# Shaping a nanobody to a greasy, basic face of a DUF1573 protein

This site asks a binder to cover hydrophobic side chains on a set of β-strands while accommodating the lysines and arginine around them. Burying the former is favorable, but burying a charge without a partner is costly. The target is a DUF1573 domain-containing protein from Chitinophaga pinensis, and the binder is a 119-residue nanobody. All structures and binding outcomes here are computed predictions, with no affinity measurements behind them.

Target: MKPLYTCLLMMLWSLAVTAQKKSDPKIIGKAKFLMTEVNFNNLPANKPYVGLIMFINVSKEPLTILEINNECSCFTASPREKVIYPNEKGIITYKVDNPPKGSIRKKSFIRFKEMKEPVGIVVRGRFI

Starting nanobody: QVQLQESGGGLVQAGGSLRLSCAASGSISSLYGNGWYRQAPGKLRELVAAINSQGYIDYADSVKGRFTISRDNAKNTVYLQMNSLKAEDTAVYYCNADAYPGDPIKSYWGQGTQVTVSS

Structure prediction before any mutation:
Amino acid sequence: MKPLYTCLLMMLWSLAVTAQKKSDPKIIGKAKFLMTEVNFNNLPANKPYVGLIMFINVSKEPLTILEINNECSCFTASPREKVIYPNEKGIITYKVDNPPKGSIRKKSFIRFKEMKEPVGIVVRGRFI
Amino acid sequence: QVQLQESGGGLVQAGGSLRLSCAASGSISSLYGNGWYRQAPGKLRELVAAINSQGYIDYADSVKGRFTISRDNAKNTVYLQMNSLKAEDTAVYYCNADAYPGDPIKSYWGQGTQVTVSS
Repeated sequence: MKPLYTCLLMMLWSLAVTAQKKSDPKIIGKAKFLMTEVNFNNLPANKPYVGLIMFINVSKEPLTILEINNECSCFTASPREKVIYPNEKGIITYKVDNPPKGSIRKKSFIRFKEMKEPVGIVVRGRFI
Repeated sequence: QVQLQESGGGLVQAGGSLRLSCAASGSISSLYGNGWYRQAPGKLRELVAAINSQGYIDYADSVKGRFTISRDNAKNTVYLQMNSLKAEDTAVYYCNADAYPGDPIKSYWGQGTQVTVSS
């Protein structure tokens, strides 16, 4: 009689569980964003939400925020500082204004004086 | 208001480790982000590490793989674990926090803690 060796090997594969890692920062032109998409998963509807989006000026020159163009009044973003010096954090504050029940996906566009294309930031989520 | 206190600096030999702490106190409703900066004599201040309230992290290239930023949200404390220290890590290290209350969200700074790495 031979012991059945193949069953033991299949059980070794089931023990590797890794926690899902946050995505790495993304370089967009002269700025490195820690994240550009805000996700609201099943949060209460009909109340305001505020927060921030953080980036680093990875260039050797100041970055100047000229404007932020919001897709709607329901998601607005504003710069805390208009000028961000090299190797410093830039902060964009945002507000989601009393979202109704349902799903949303809204954009704002950050225009930097020193960059040809605006940077898009997105709020996405479900409100219940 | 919000006050930040750094601790854990000191003198250490090259190759050694230090753990910096930054405790936030005062009237804090929400802590949205933290950073560690450093400034060596005669040099510009530089961002070393940043973390936001959602756990996204960035490091300066010079410290990647050696330094780890973390937060304890229950204690309103941010940490910087510094391993494999080099002489060029010698600087005053400053804690930064982006927190409510403040309109807009206000930035707060600690007084700094000296880190000296001997050869």

Numbering runs sequentially along each chain, without an antibody scheme. Every change is in the nanobody, and each variant is compared with the baseline, the best design up to that point.

## CDR2 and the central strands

N52M+Q54E+Y56L, all in CDR2, is predicted to bind far worse. In the baseline, Q54 makes a backbone hydrogen bond to target K22, Y56 lies against target K22, L34 and M35, and N52 only grazes the surface. The variant finds no reliable pose, so the damage cannot be traced to one change.

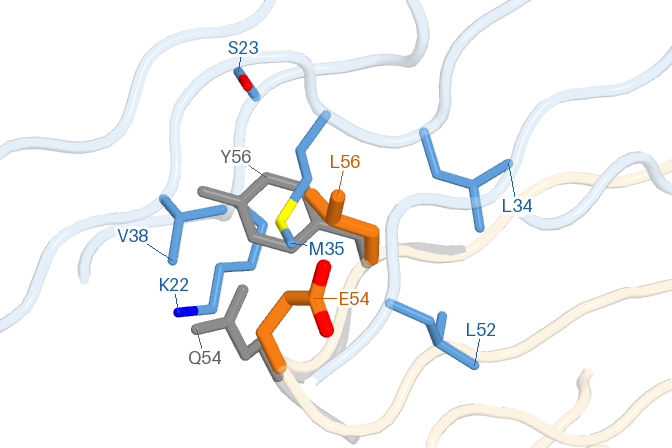
Y56L and Q54E laid onto the earlier pose near target K22, L34 and M35, with old side chains gray, new ones orange and target residues blue. These views use one predicted model apiece and draw its polar contacts as dashes; the description keeps to bonds found in a majority of the models.

Y56N+D98N+I105L also gives far worse predicted binding, with no convincing placement. In CDR3, D98 forms salt bridges with target R80 and K89, while I105 covers target L52 and T93. Asparagine keeps the shape of D98 but drops its charge, a plausible cost, though the loss of the Y56 ring could also matter.

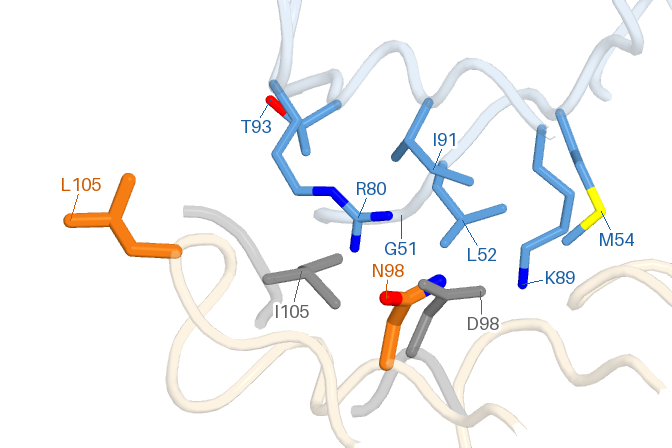
D98N and I105L laid onto the earlier pose near target L52, R80, K89 and T93.

With Y32V+D98R+S107A, predicted binding is again much worse and the pose uncertain. Valine shortens the CDR1 side chain resting on target V50, G51 and L52, and S107 has little contact to lose. Arginine at 98 would face target R80 and K89, presumably turning attraction into repulsion.

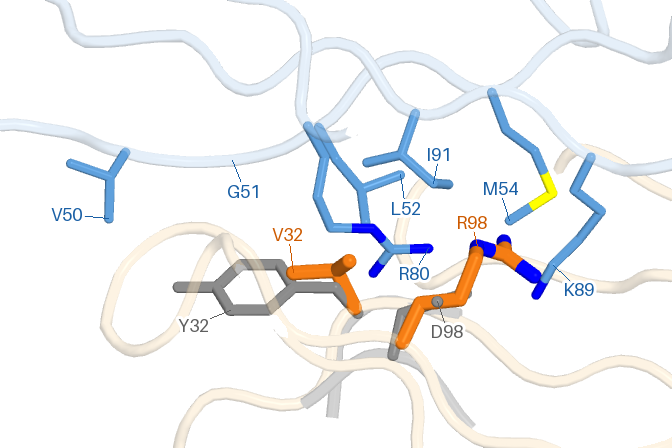
D98R and Y32V laid onto the earlier pose near target V50, L52, R80 and K89.

G33M+I51L+Y56R is predicted to bind far worse. Binder G33 and I51 just brush target M54, and the variant has no dependable pose. Methionine may crowd a space that suits glycine, and arginine at 56 would bring positive charge close to target K22.

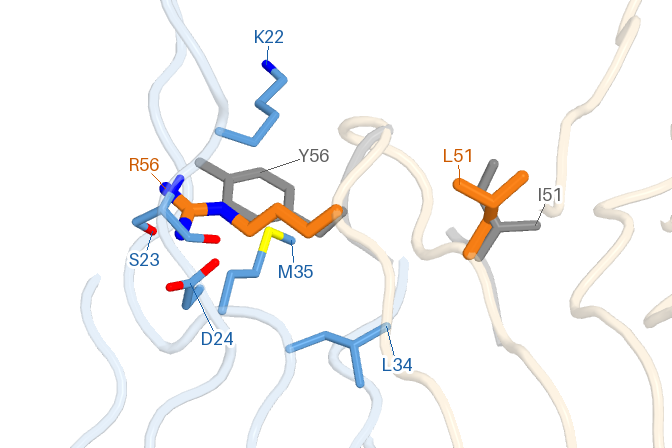
Y56R and I51L laid onto the earlier pose near target K22, L34 and M35.

## CDR1 and CDR3 along the strands

Y32A+K106P is predicted to bind better and becomes the baseline. A32 keeps only target L52 from the tyrosine's contacts. Where K106 scarcely reached target R80, P106 sits against it and makes a backbone hydrogen bond, and binder A99 gains one too. Binder N52 and D98 settle onto target M54, although D98 loses its bridge to R80 in this model. Removing a positive charge near R80 and stiffening CDR3 could both help, but neither change is tested alone.

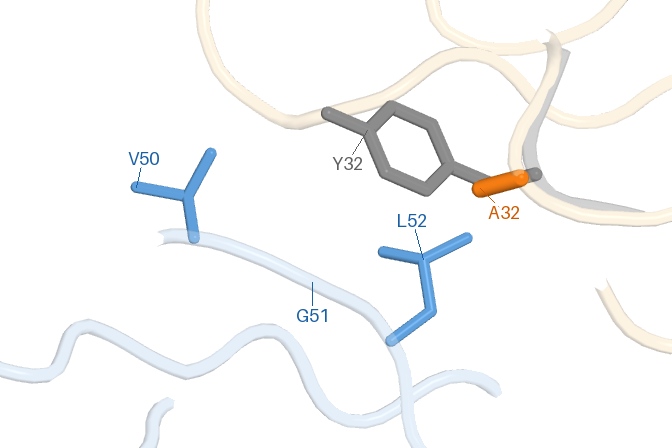
Y32A beside target V50, G51 and L52.

For N34Q+P101L, the prediction is far worse binding without a settled pose. Binder N34 lies at the edge of target K89, and P101 rests on target V50 and T93. Leucine is still hydrophobic, so the loss may come from freeing the CDR3 backbone or from fitting in the longer glutamine.

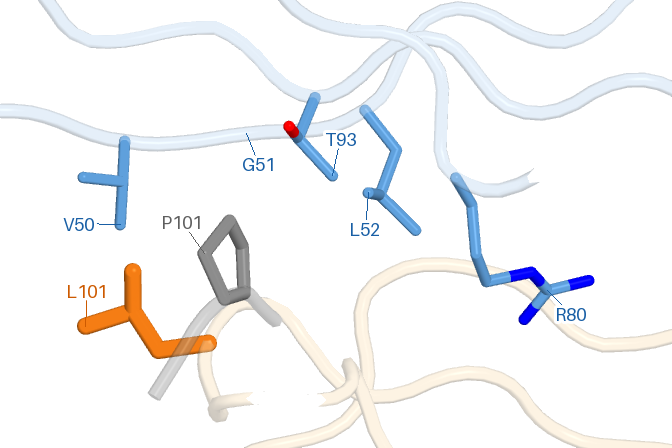
P101L near target V50 and T93.

## The edges of the interface

G55D+D58Y+D103Y improves predicted binding, and all three changes carry forward. Binder D103 had no stable contact, whereas Y103 spreads across target V50, T93, Y94 and K95. Y58 gives up the aspartate's salt bridge with target K32 but still lies against K32 and I56. D55, like the glycine, hardly meets target K22. Framework Y37 also reaches target E88 and K89, while the recent gains at M54 and binder A99 disappear. The surface covered by Y103 is an attractive explanation, though not an isolated one.

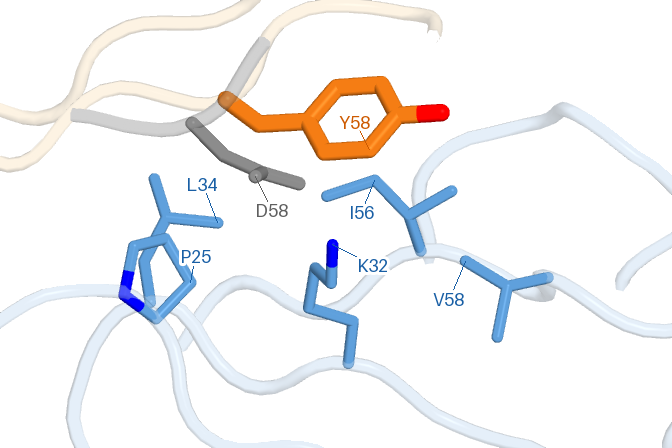
D58Y near target K32, L34 and I56.

D98E+P104I+P106L is predicted to bind much worse and cannot be placed with confidence. In this baseline D98 again bridges target R80 and K89, P104 rests on target T93, and P106 only skims R80. Glutamate preserves the charge but extends its reach, and replacing both prolines probably loosens CDR3.

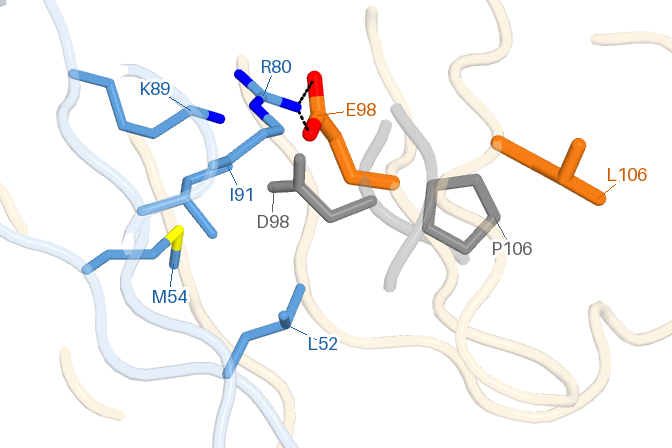
D98E and P106L near target R80, K89 and I91.

Predicted binding is worse for S53I+S107E. Neither serine nor isoleucine at 53 holds a target contact. E107 turns a glancing contact with target R80 into a salt bridge, but it also approaches target E81. That repulsion, with the cost of stripping water from the charges, may outweigh the new pairing.

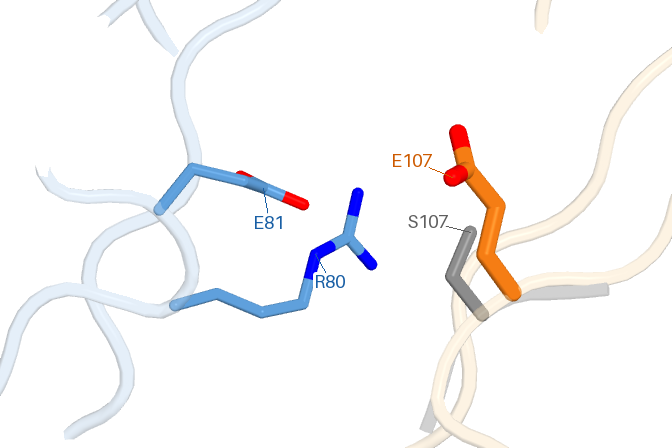
S107E beside target R80 and E81.

## Around target R80 and K89

Y56N+D98L+I105L leads to far worse predicted binding and no reliable pose. Baseline Y56 covers target K22, S23, L34 and M35, while I105 lies along V50 to L52 and makes a backbone hydrogen bond to R80. Leucine at 98 could suit the neighboring target L52 and I91, but offers nothing to the charges of R80 and K89.

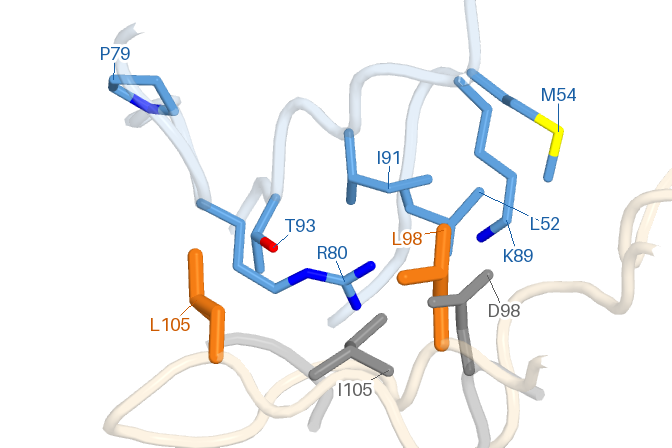
I105L and D98L laid onto the earlier pose near target L52, R80, K89 and I91.

Y58M+D98V+P104T is likewise predicted to bind far worse, its placement unresolved. It removes the ring against target K32 and I56, the carboxylate between R80 and K89, and the proline on T93. Any of these losses could contribute.

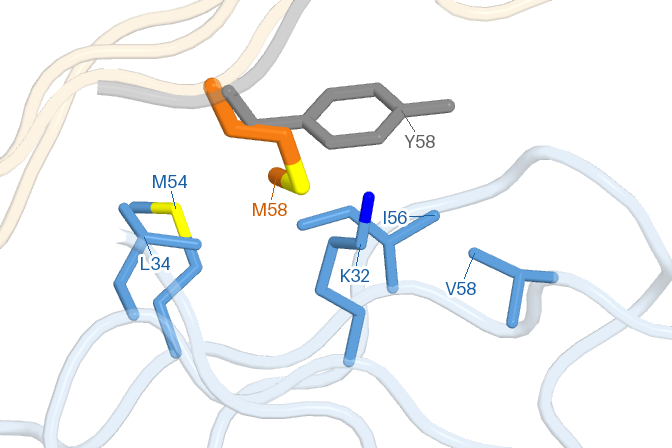
Y58M laid onto the earlier pose near target K32 and I56.

With N96Y+Y103I, the nanobody is expected to bind far worse and has no convincing pose. N96 hydrogen-bonds to target K89, where a tyrosine may be too bulky. Isoleucine at 103 probably cannot match the ring's span from target V50 to K95.

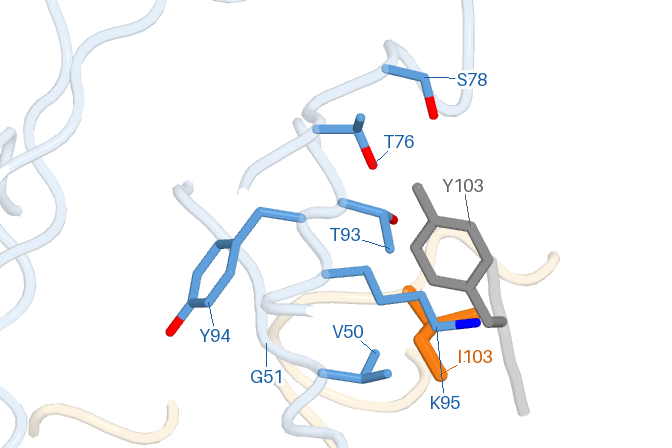
Y103I laid onto the earlier pose near target V50, T93, Y94 and K95.

G33A+D98F sharply worsens predicted binding, again leaving the pose uncertain. Alanine adds a methyl where binder G33 grazes target L52 and M54. Phenylalanine replaces the partner of target R80 and K89 with a large neutral ring, the likelier problem on chemical grounds.

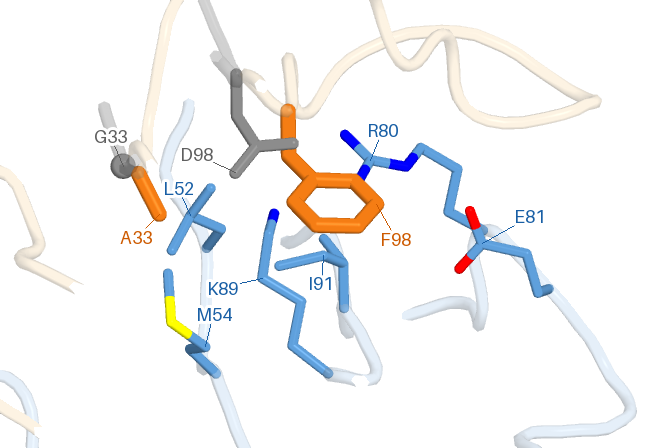
D98F and G33A laid onto the earlier pose near target L52, M54, R80 and K89.

## The target's S23 loop and V50 strand

S53I+Y56N+I105L is predicted to bind better and takes over as the baseline. N56 trades the tyrosine's broad packing for hydrogen bonds to the backbone of target S23 and L34, while touching P25 and L34. An amide suits such exposed backbone because it both donates and accepts hydrogen bonds. L105 retains target G51, L52 and the backbone bond to R80, and I53 only brushes target M35. Binder Q54 gains packing against target K22, while Y37 loses its contacts.

Y56N and I105L appeared earlier alongside D98N or D98L. Their success here points toward losing D98 as the earlier problem, although I53 also differs.

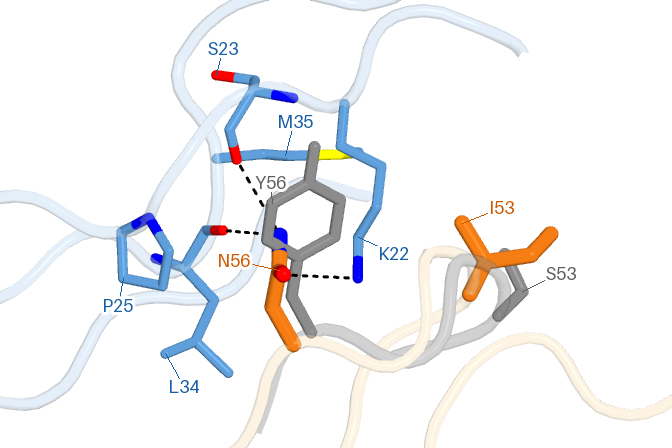
Y56N and S53I near target S23, P25, L34 and M35.

N52I+Y100F+P104E is predicted to bind far worse. F100 still touches target V50 but lacks the hydroxyl with which Y100 can bond to that residue's backbone. Binder position 52 moves from target L34 to M54, and E104 abandons target T93. The pose shifts, breaking the bonds from binder Q54 to target K22 and from N56 to S23.

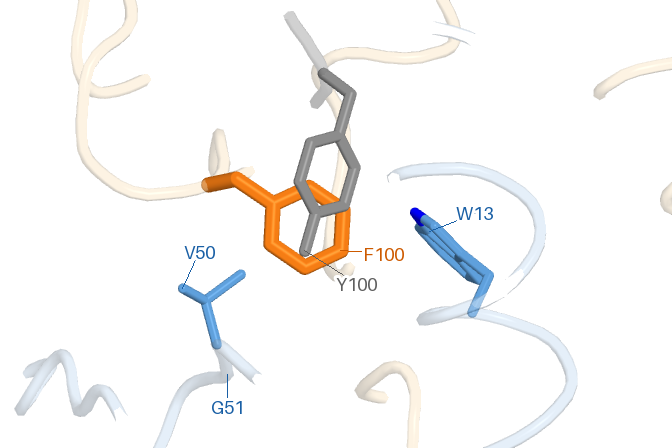
Y100F near target W13, V50 and G51, with the old binder laid onto the new pose.

For I28T+N52I+Y100F, predicted binding is also far worse. Position 28 makes no lasting contact either way, and I52 again moves to target M54. F100 meets target W13 and V50 without the hydrogen bond, and in the shifted pose binder Q54 lets go of target K22 and M35.

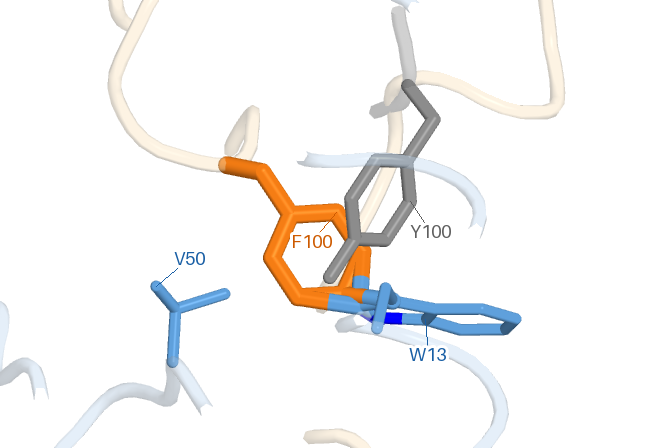
Y100F near target W13 and V50, with the old binder laid onto the new pose.

G33A+Y100F gives much worse predicted binding too. A33, like the glycine, only grazes target M54, while F100 leaves V50 for target T93. The pose moves and CDR2 loses packing against target K22, P25 and L34. Because the Y100F variants all shift, the tyrosine hydroxyl probably helps register the interface, though the change is never made alone.

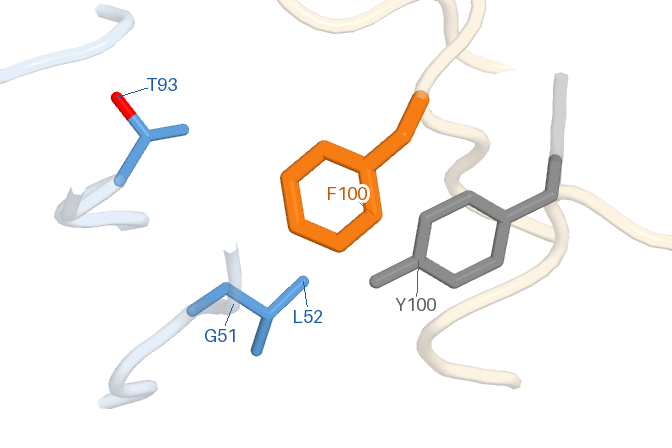
Y100F near target G51, L52 and T93, with the old binder laid onto the new pose.

## What this target wants

The best design carries Y32A+S53I+G55D+Y56N+D58Y+D103Y+I105L+K106P. It has a confidently modelled interface and is predicted to bind far better than the start.

Final nanobody: QVQLQESGGGLVQAGGSLRLSCAASGSISSLAGNGWYRQAPGKLRELVAAINIQDNIYYADSVKGRFTISRDNAKNTVYLQMNSLKAEDTAVYYCNADAYPGYPLPSYWGQGTQVTVSS

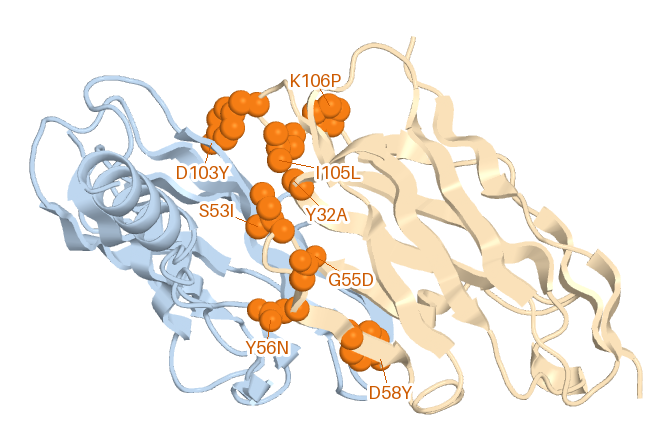
The final complex, with the target pale blue, the binder pale orange and side chains that differ from the start as orange spheres.

The predictions favor an aspartate at binder position 98, paired with target R80 and K89, and a small amide at 96 bonding to K89. Every variant replacing D98 fares far worse, even with glutamate, though always alongside other changes. Over the strands, they favor tyrosine at 100 for the backbone of target V50, a broad ring at 103 reaching Y94 and K95, and an aliphatic residue at 105 on L52. Alanine suffices at 32, and the best design has prolines at 101, 104 and 106. In CDR2, Q54 and N56 engage the target backbone around K22, S23 and L34, while Y58 covers target I56.

The same predictions argue against neutralizing or reversing the charge at 98 and against removing the hydroxyl at 100. More tentatively, they discourage enlarging binder G33, replacing the CDR3 prolines, or adding an acid at 107, where target E81 sits beside R80.